# Fitting an antibody to a charged face of a DUF4258 protein

How can a binder cover hydrophobic side chains while satisfying the charges scattered among them? This site on a bacterial DUF4258 domain-containing protein spans strands, helices and loops, and mixes isoleucines and a phenylalanine with arginines and glutamates.

The target sequence: MEIAISVTGVPIRLTYERWYHITENHDDLASCFHEVLEAVEKPDVVVRGNSGSYKAARNYGKKKWMVAVYREISKTDGFVITAYFLPTKPKGEVPWQRH

The starting antibody Fv: VH: EVQLVESGGGLIQPGGSLRLSCVVSGFSVDDYNMSWIRQAPGKGLEWVSVIDFHGNTDYADSVKGRFTISRDSSQNTLYLQMNSLRAEDTAVYYCAREGLGLDAWGQGTLVTVSS VL: DIQMTQSPSPLSASVGDRVTITCQASQDIYDLLNWYQQKPGKAPKLLIHDASNLQAGVPSRFSGSGSGTDFTFTISSLQPEDIATYYCQQGPNRAFTFGGGTKVEIK

Structure prediction before any mutation:
Amino acid sequence: MEIAISVTGVPIRLTYERWYHITENHDDLASCFHEVLEAVEKPDVVVRGNSGSYKAARNYGKKKWMVAVYREISKTDGFVITAYFLPTKPKGEVPWQRH
Amino acid sequence: EVQLVESGGGLIQPGGSLRLSCVVSGFSVDDYNMSWIRQAPGKGLEWVSVIDFHGNTDYADSVKGRFTISRDSSQNTLYLQMNSLRAEDTAVYYCAREGLGLDAWGQGTLVTVSS
Amino acid sequence: DIQMTQSPSPLSASVGDRVTITCQASQDIYDLLNWYQQKPGKAPKLLIHDASNLQAGVPSRFSGSGSGTDFTFTISSLQPEDIATYYCQQGPNRAFTFGGGTKVEIK
């Protein structure tokens, strides 16, 4: 299990069990465990997702944005729901942005 | 030790109002996502509302516009204000704390909406 | 909203039987499914979080599996104290939804 600290200071868990479930449906993520955590901890932008989730997005090149979808459940705990690559940054309300 | 204690239930006529309270101990109500869950007699569990630790709220469609979730950090209490009550709102109302799942529940308070 | 379809309901079994309850989500919920036990007159109790992780103090005869949309809850050898209603609940959305429940009875 690894932890990334969100932009609001919440420890966000990514377990290896969760990672195996994520990669079953996203083969392009197979080697990107630490990039998912890096997107949570040092995003370029965070946008609101559905039903209280957040999308932390970090650019890794032309048309290659890592998006980590996570929930915060308390001041001291949260978890990664899923992750994927997008060609553009995710759309939505932006509660946090770098710079 | 974590405890949640609901109160404020009772018998009310349709169109009436009630406020439910949930006093929590062993944790701060401001530190966790908190939910109301209800169960009509002989029926299953139905989520009603949540207030997250940031203060953002959400409601089931069946209660949106009629119910308001809130909290008071000084009293360590979660509230549910229920207005324009209907017969279908008859249920035991539980408050619950989110951890890994809903890991702490109160024992519930009964609301009966009847003519 | 994510809909949860739970079966069977009800379920009758003998002490010692293997009991299996299934839950199907209307969309991918990854492994974010929780299972609760509710005994008559009591609040629900969390047994399993995130498909397969037992809460502390939960007997090892209880287990869960699945990911995506299809999930299974198993009691390996039914005991008299396991008479209860069991609910699944999706975790990705904070607007939670529960399955309809499975009442487990002794034959």
């Amino acid at each position: 299990m690894e932890i990334a600290i969100s932009v609001t200071g919440v420890p966000i868990r990514l377990t290896y069990e969760r990672w195996y479930h994520i990669t079953e449906n996203h083969d392009d993520l197979a080697s990107c465990f630490h990039e998912v955590l890096e997107a949570v901890e040092k995003p370029d932008v965070v946008v609101r997702g559905n039903s209280g989730s957040y999308k932390a997005a970090r650019n890794y090149g032309k048309k290659k944005w890592m998006v980590a979808v996570y929930r915060e459940i308390s001041k001291t705990d949260g978890f990664v729901i899923t992750a994927y690559f997008l060609p553009t940054k995710p759309k939505g309300e932006v509660p946090w942005q770098r710079h | 030790e974590v405890q949640l204690v609901e109160s404020g239930g009772g018998l009310i006529q349709p169109g009436g109002s009630l406020r439910l309270s949930c006093v929590v101990s062993g944790f701060s109500v401001d530190d966790y996502n908190m939910s109301w869950i209800r169960q009509a007699p002989g029926k299953g569990l139905e989520w009603v509302s949540v207030i997250d630790f940031h203060g953002n709220t959400d409601y089931a469609d069946s209660v949106k516009g009629r119910f308001t979730i809130s909290r008071d950090s000084s009293q360590n209490t979660l509230y549910l204000q229920m207005n324009s009550l209907r017969a279908e709102d008859t249920a035991v109302y539980y408050c619950a704390r989110e951890g890994l799942g809903l890991d702490a529940w109160g024992q519930g308070t009964l609301v009966t909406v009847s003519s | 909203d994510i809909q949860m379809t739970q079966s069977p309901s009800p379920l009758s079994a003998s002490v010692g039987d293997r009991v299996t309850i299934t839950c199907q989500a209307s969309q991918d919920i990854y492994d974010l499914l929780n299972w609760y036990q509710q005994k008559p007159g009591k609040a629900p109790k969390l047994l399993i979080h995130d498909a397969s992780n037992l809460q502390a103090g939960v007997p090892s005869r209880f287990s869960g599996s699945g990911s995506g949309t299809d999930f299974t809850f198993t009691i390996s050898s039914l005991q008299p104290e396991d008479i209860a209603t069991y609910y699944c609940q999706q975790g990705p959305n904070r607007a939670f939804t529960f399955g309809g429940g499975t009442k487990v009875e002794i034959k």

Antibody residues are marked heavy or light and numbered sequentially along each chain. Every structure and outcome here reflects a computational prediction, and none comes from an experiment. Each design makes a substitution in the working design, the best so far, and is compared with it.

## CDR-L1 and the target's helical surface

Light Y30K is predicted to boost binding. The tyrosine lies against target strand residues Ile81 and Thr82, whereas the lysine rests on the helical His21 and Ile22. Light Arg94 and Ala95 also gain backbone hydrogen bonds to target Ser51, so the flexible lysine may let the neighboring loop settle better. It joins the working design.

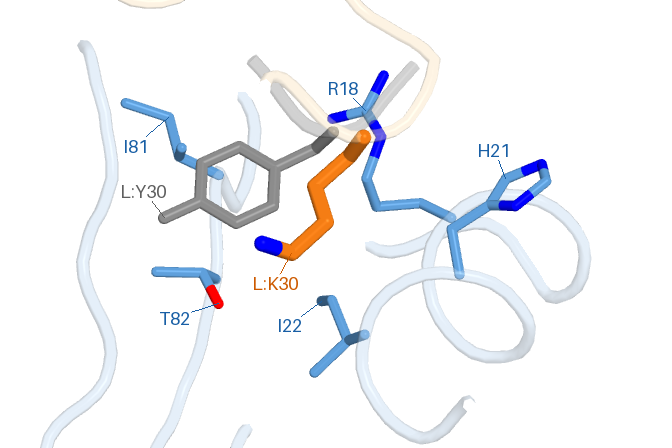
Light Y30K, with the old side chain gray, the new one orange, and target Arg18, His21, Ile22, Ile81 and Thr82 blue. These views use one predicted model apiece and draw its polar contacts as dashes; some don't hold up in repeat predictions, and the text doesn't count them.

## The heavy loops along the strands

Predicted binding is weaker with heavy F53Y. This CDR-H2 phenylalanine nestles against target Val10 and the stretch from Glu72 to Lys75. Tyrosine adds a hydrogen bond to Glu72 but loses Val10 and Ile73. Accommodating the hydroxyl seems to cost hydrophobic contact, and phenylalanine stays.

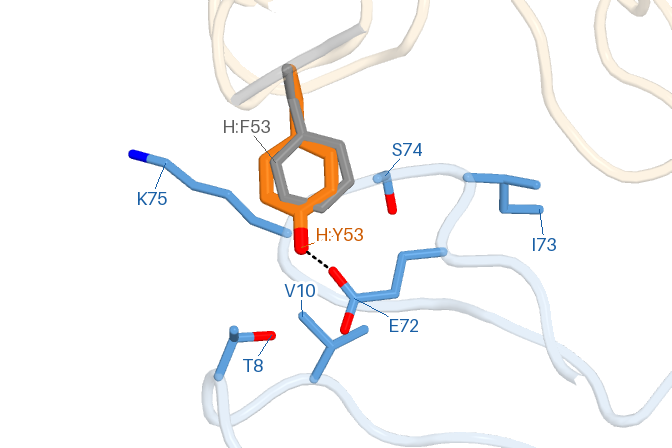
Heavy F53Y beside target Val10 and Glu72 through Lys75.

Heavy L100S, in CDR-H3, is predicted to be beneficial. Leucine leans on target Arg13, while serine only grazes Arg13, Ile73 and Asp77. No strong new contact explains the gain, though a polar residue may suit these charged surroundings better than a greasy one. Serine is carried forward.

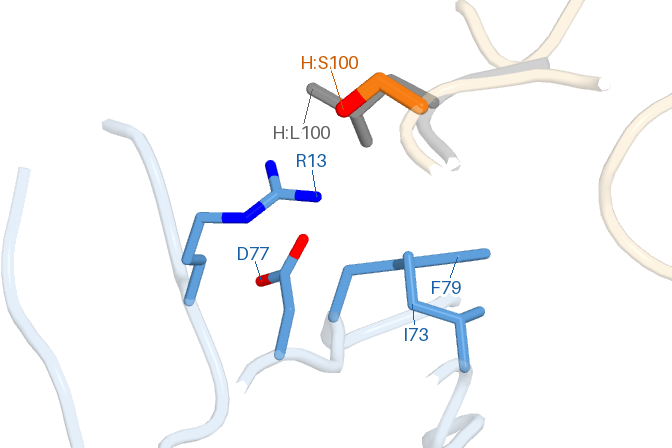
Heavy L100S among target Arg13, Ile73, Asp77 and Phe79.

Heavy H54Y is predicted to be neutral. The CDR-H2 histidine already touches target Thr8 and hydrogen-bonds to Glu72. Tyrosine touches and hydrogen-bonds to both, but a new hydrogen bond may merely replace one with water. The working design keeps histidine.

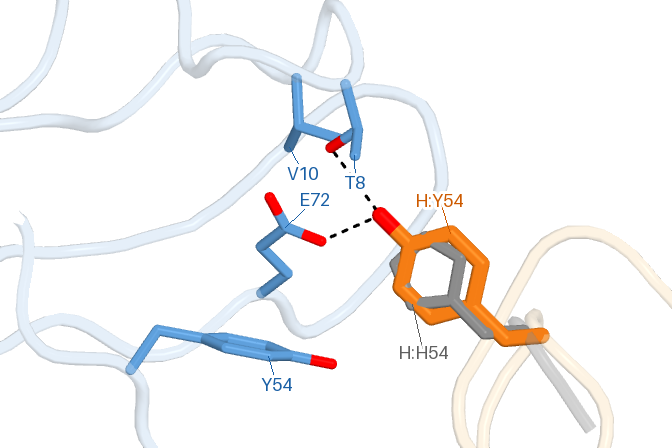
Heavy H54Y with target Thr8, Val10, Tyr54 and Glu72.

Heavy E98Y is predicted to be severely deleterious. This CDR-H3 glutamate forms a salt bridge with target Arg71 and sits against Ile73. With tyrosine, the complex cannot be modelled reliably, so blaming the lost charge pair is an inference. Glutamate stays.

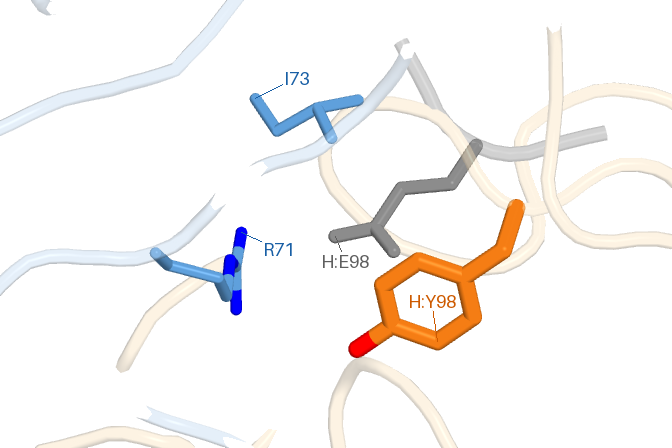
Heavy E98Y with target Arg71 and Ile73.

Next door, heavy G99L is predicted to diminish binding. Glycine has only glancing contact with target Ile73, and leucine merely skims Ile73 and Asp77. These contacts leave the loss unexplained, but the loop may need the backbone freedom of glycine, which is retained.

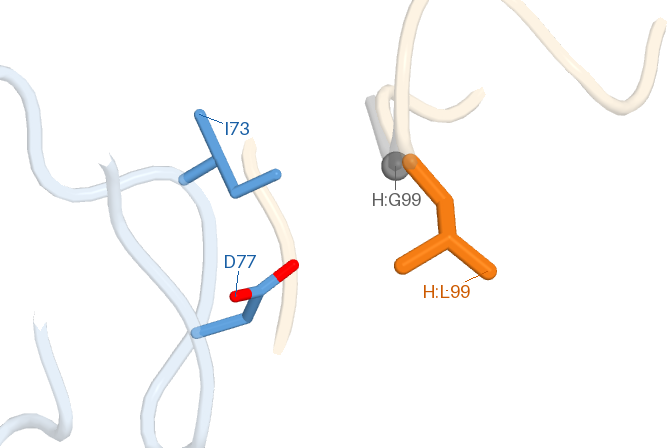
Heavy G99L near target Ile73 and Asp77.

## The light loops, from target Arg18 to Ser51

Light L32V is predicted to be harmless. The CDR-L1 leucine reaches target Arg18, Phe79 and Ile81, while the shorter valine reaches only Phe79. That hydrophobic contact may be enough, but with nothing gained, leucine remains.

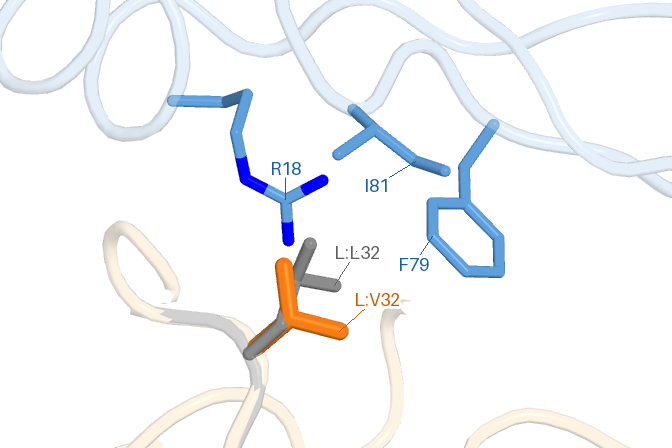
Light L32V facing target Arg18, Phe79 and Ile81.

With light R94Q, in CDR-L3, predicted binding is stronger. Both residues make backbone hydrogen bonds with target Ser51 and lie against Ser51 and Gly52, so the contacts do not account for the difference. Shedding a positive charge near an arginine-rich surface may help. Glutamine enters the working design.

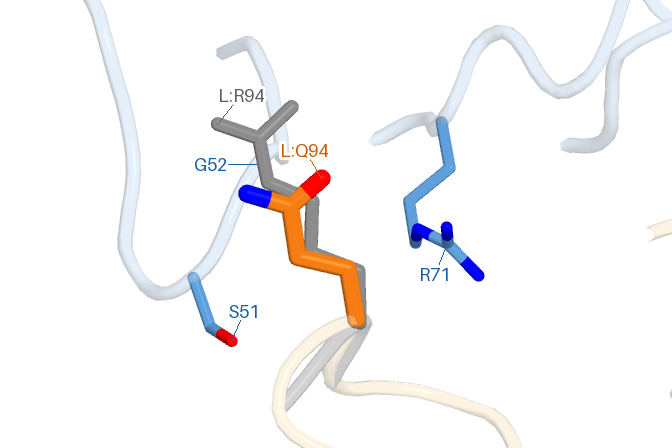
Light R94Q beside target Ser51, Gly52 and Arg71.

Light P92D is predicted to be harmful. The CDR-L3 proline brushes target Ser51, Arg71 and Ile81, and aspartate brushes the latter two without forming a salt bridge. Elsewhere, light Lys30 loses target Ile22, and light Asp31 sits less closely against target Arg18 and Glu17. Proline's rigidity may help position both light loops, and it is kept.

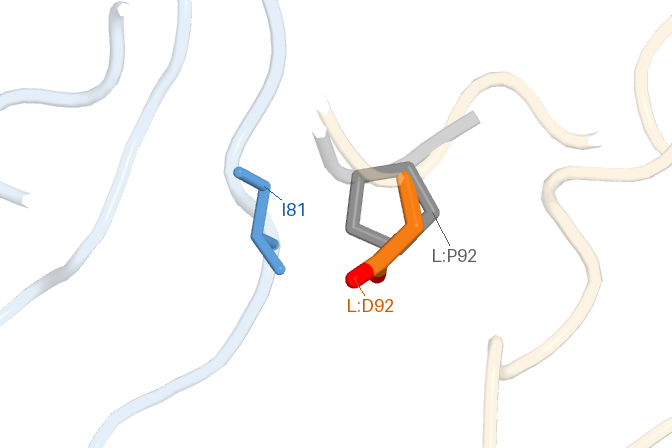
Light P92D near target Ile81.

Predicted binding is weaker after light D31Q. The CDR-L1 aspartate forms a salt bridge with target Arg18, although it also lies near the negative Glu17. Glutamine escapes that repulsion and still touches target Arg18 and His21, but offers Arg18 a hydrogen bond in place of the bridge. The charge pair appears to be worth more, and aspartate stays.

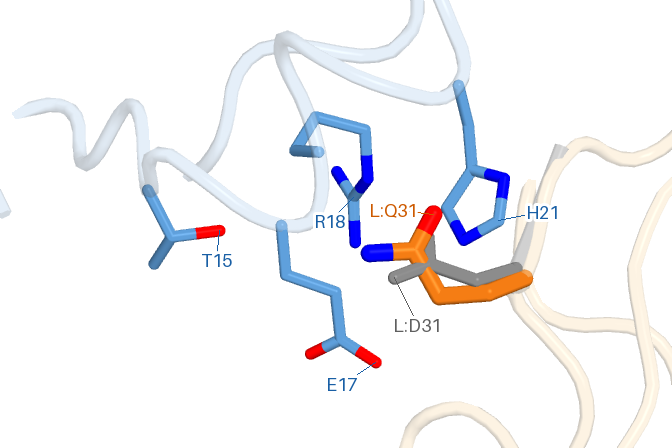
Light D31Q with target Thr15, Glu17, Arg18 and His21.

## The heavy loops around the target's strand arginines

Heavy N56L leaves predicted binding about the same. Asparagine and leucine alike hardly reach target Arg48 and Tyr54, suggesting that this CDR-H2 position offers little surface to bury. The substitution is set aside.

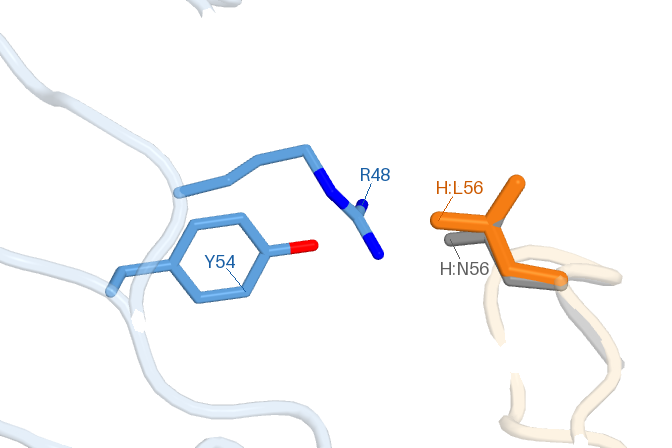
Heavy N56L near target Arg48 and Tyr54.

Heavy S100E is predicted to be neutral. Where serine only skims target Arg13 and Ile73, glutamate lies along Arg13 and forms a salt bridge with it. It also approaches target Asp77, so attraction and repulsion may cancel. Serine remains.

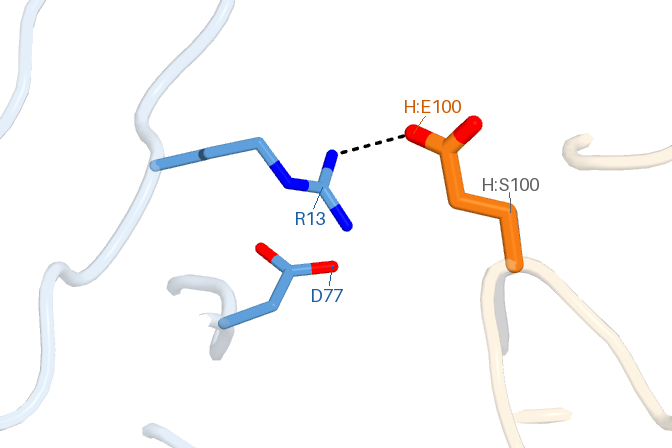
Heavy S100E with target Arg13 and Asp77.

Heavy E98Y, now in a working design that carries light Gln94, is again predicted to diminish binding greatly. Here tyrosine keeps the contact with target Ile73, but the salt bridge to Arg71 is gone, and heavy Asp31 fits less snugly against target Lys75. Touching Ile73 apparently cannot make up for the missing charge, and glutamate is kept.

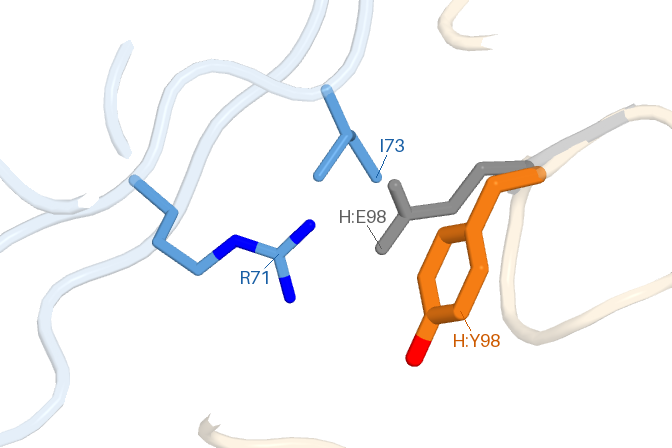
Heavy E98Y beside target Arg71 and Ile73.

For heavy N56D, predicted binding is essentially unchanged. Aspartate turns a marginal contact with target Arg48 into a salt bridge, and light Lys30 gains contact with target Arg18. At the edge of an interface, water may screen such a bridge and leave little net benefit. Asparagine stays.

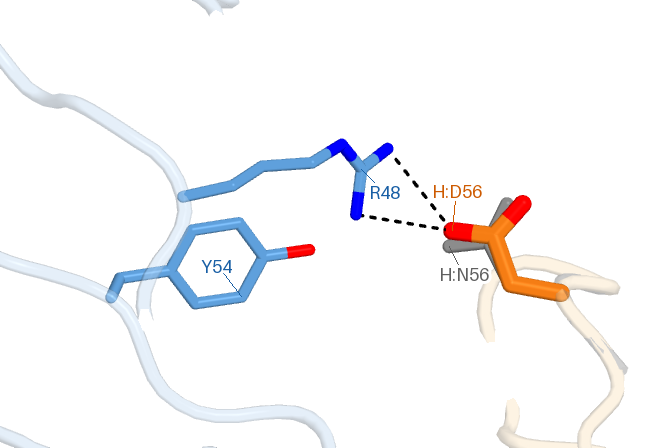
Heavy N56D with target Arg48 and Tyr54.

Heavy N33W is predicted to be very harmful. The CDR-H1 asparagine hydrogen-bonds to the backbone of target Glu72, and rests against Ile73 while pairing with it backbone to backbone. The tryptophan design yields no trustworthy arrangement to inspect. Its bulky ring probably disrupts this close polar fit, and it is not adopted.

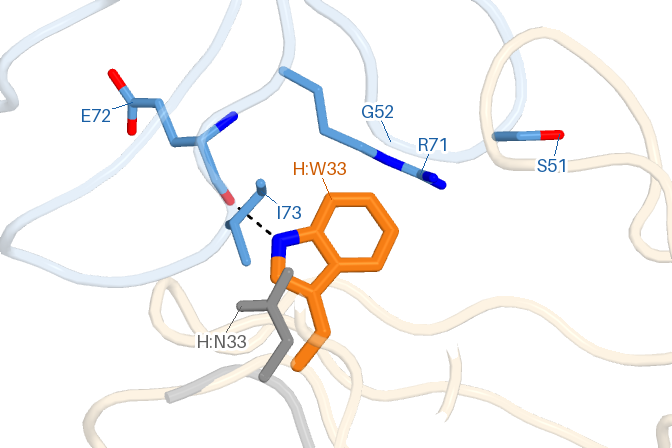
Heavy N33W with target Ser51, Gly52, Arg71, Glu72 and Ile73.

Predicted binding is far weaker with heavy E98N. The shorter, uncharged asparagine loses the bridge to target Arg71 and scarcely reaches Ile73. Light Pro92 and Gln94 pick up contacts with Arg71, but light Gln94 loosens its hold on target Ser51 and Gly52, as does light Asp31 on target Arg18. Since both a small amide and a large ring fare poorly, the lost charge is a likelier cause than bulk alone. Glutamate stays.

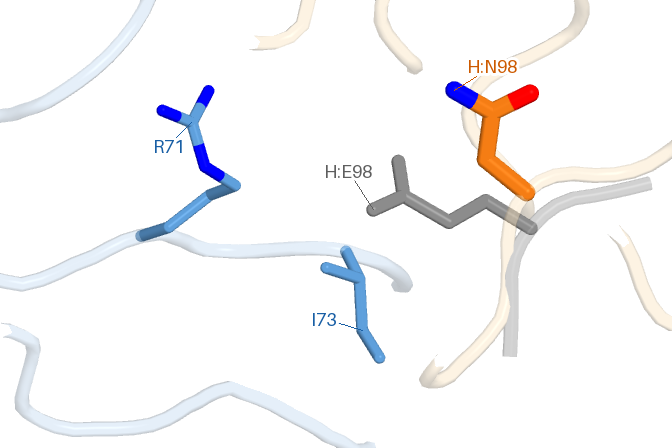
Heavy E98N near target Arg71 and Ile73.

## The whole interface

The best design combines light Y30K + heavy L100S + light R94Q. Its predicted binding is far stronger than that of the starting antibody, and its interface is modelled with confidence. It also shows a salt bridge between light Asp50 and target Arg18, which cannot be traced to any one substitution.

Its sequence: VH: EVQLVESGGGLIQPGGSLRLSCVVSGFSVDDYNMSWIRQAPGKGLEWVSVIDFHGNTDYADSVKGRFTISRDSSQNTLYLQMNSLRAEDTAVYYCAREGSGLDAWGQGTLVTVSS VL: DIQMTQSPSPLSASVGDRVTITCQASQDIKDLLNWYQQKPGKAPKLLIHDASNLQAGVPSRFSGSGSGTDFTFTISSLQPEDIATYYCQQGPNQAFTFGGGTKVEIK

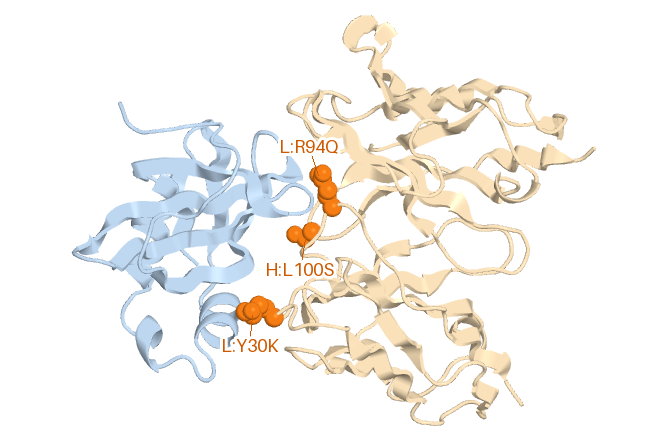
The final complex, with the target pale blue, the antibody pale orange, and side chains that differ from the start as orange spheres.

The predictions favor a binder anchored on the target's stretch from Arg71 to Lys75. That means glutamate at heavy 98 to pair with Arg71, a compact asparagine at heavy 33 to meet the backbone, and phenylalanine at heavy 53 to cover target Val10 and Ile73. On the light chain, they favor aspartate at 31 opposite target Arg18, lysine over tyrosine at 30, and uncharged glutamine over arginine at 94, with its backbone bonds to target Ser51 intact. Either leucine or valine serves at light 32, and heavy 100 does better with a polar side chain than with leucine.

The predictions argue against removing the charge at heavy 98 or light 31, putting a large ring at heavy 33, or giving up heavy Gly99 and light Pro92, which may shape their loops while touching little. Extra hydrogen bonds or salt bridges from heavy 54, 56 and 100 bring no clear predicted gain.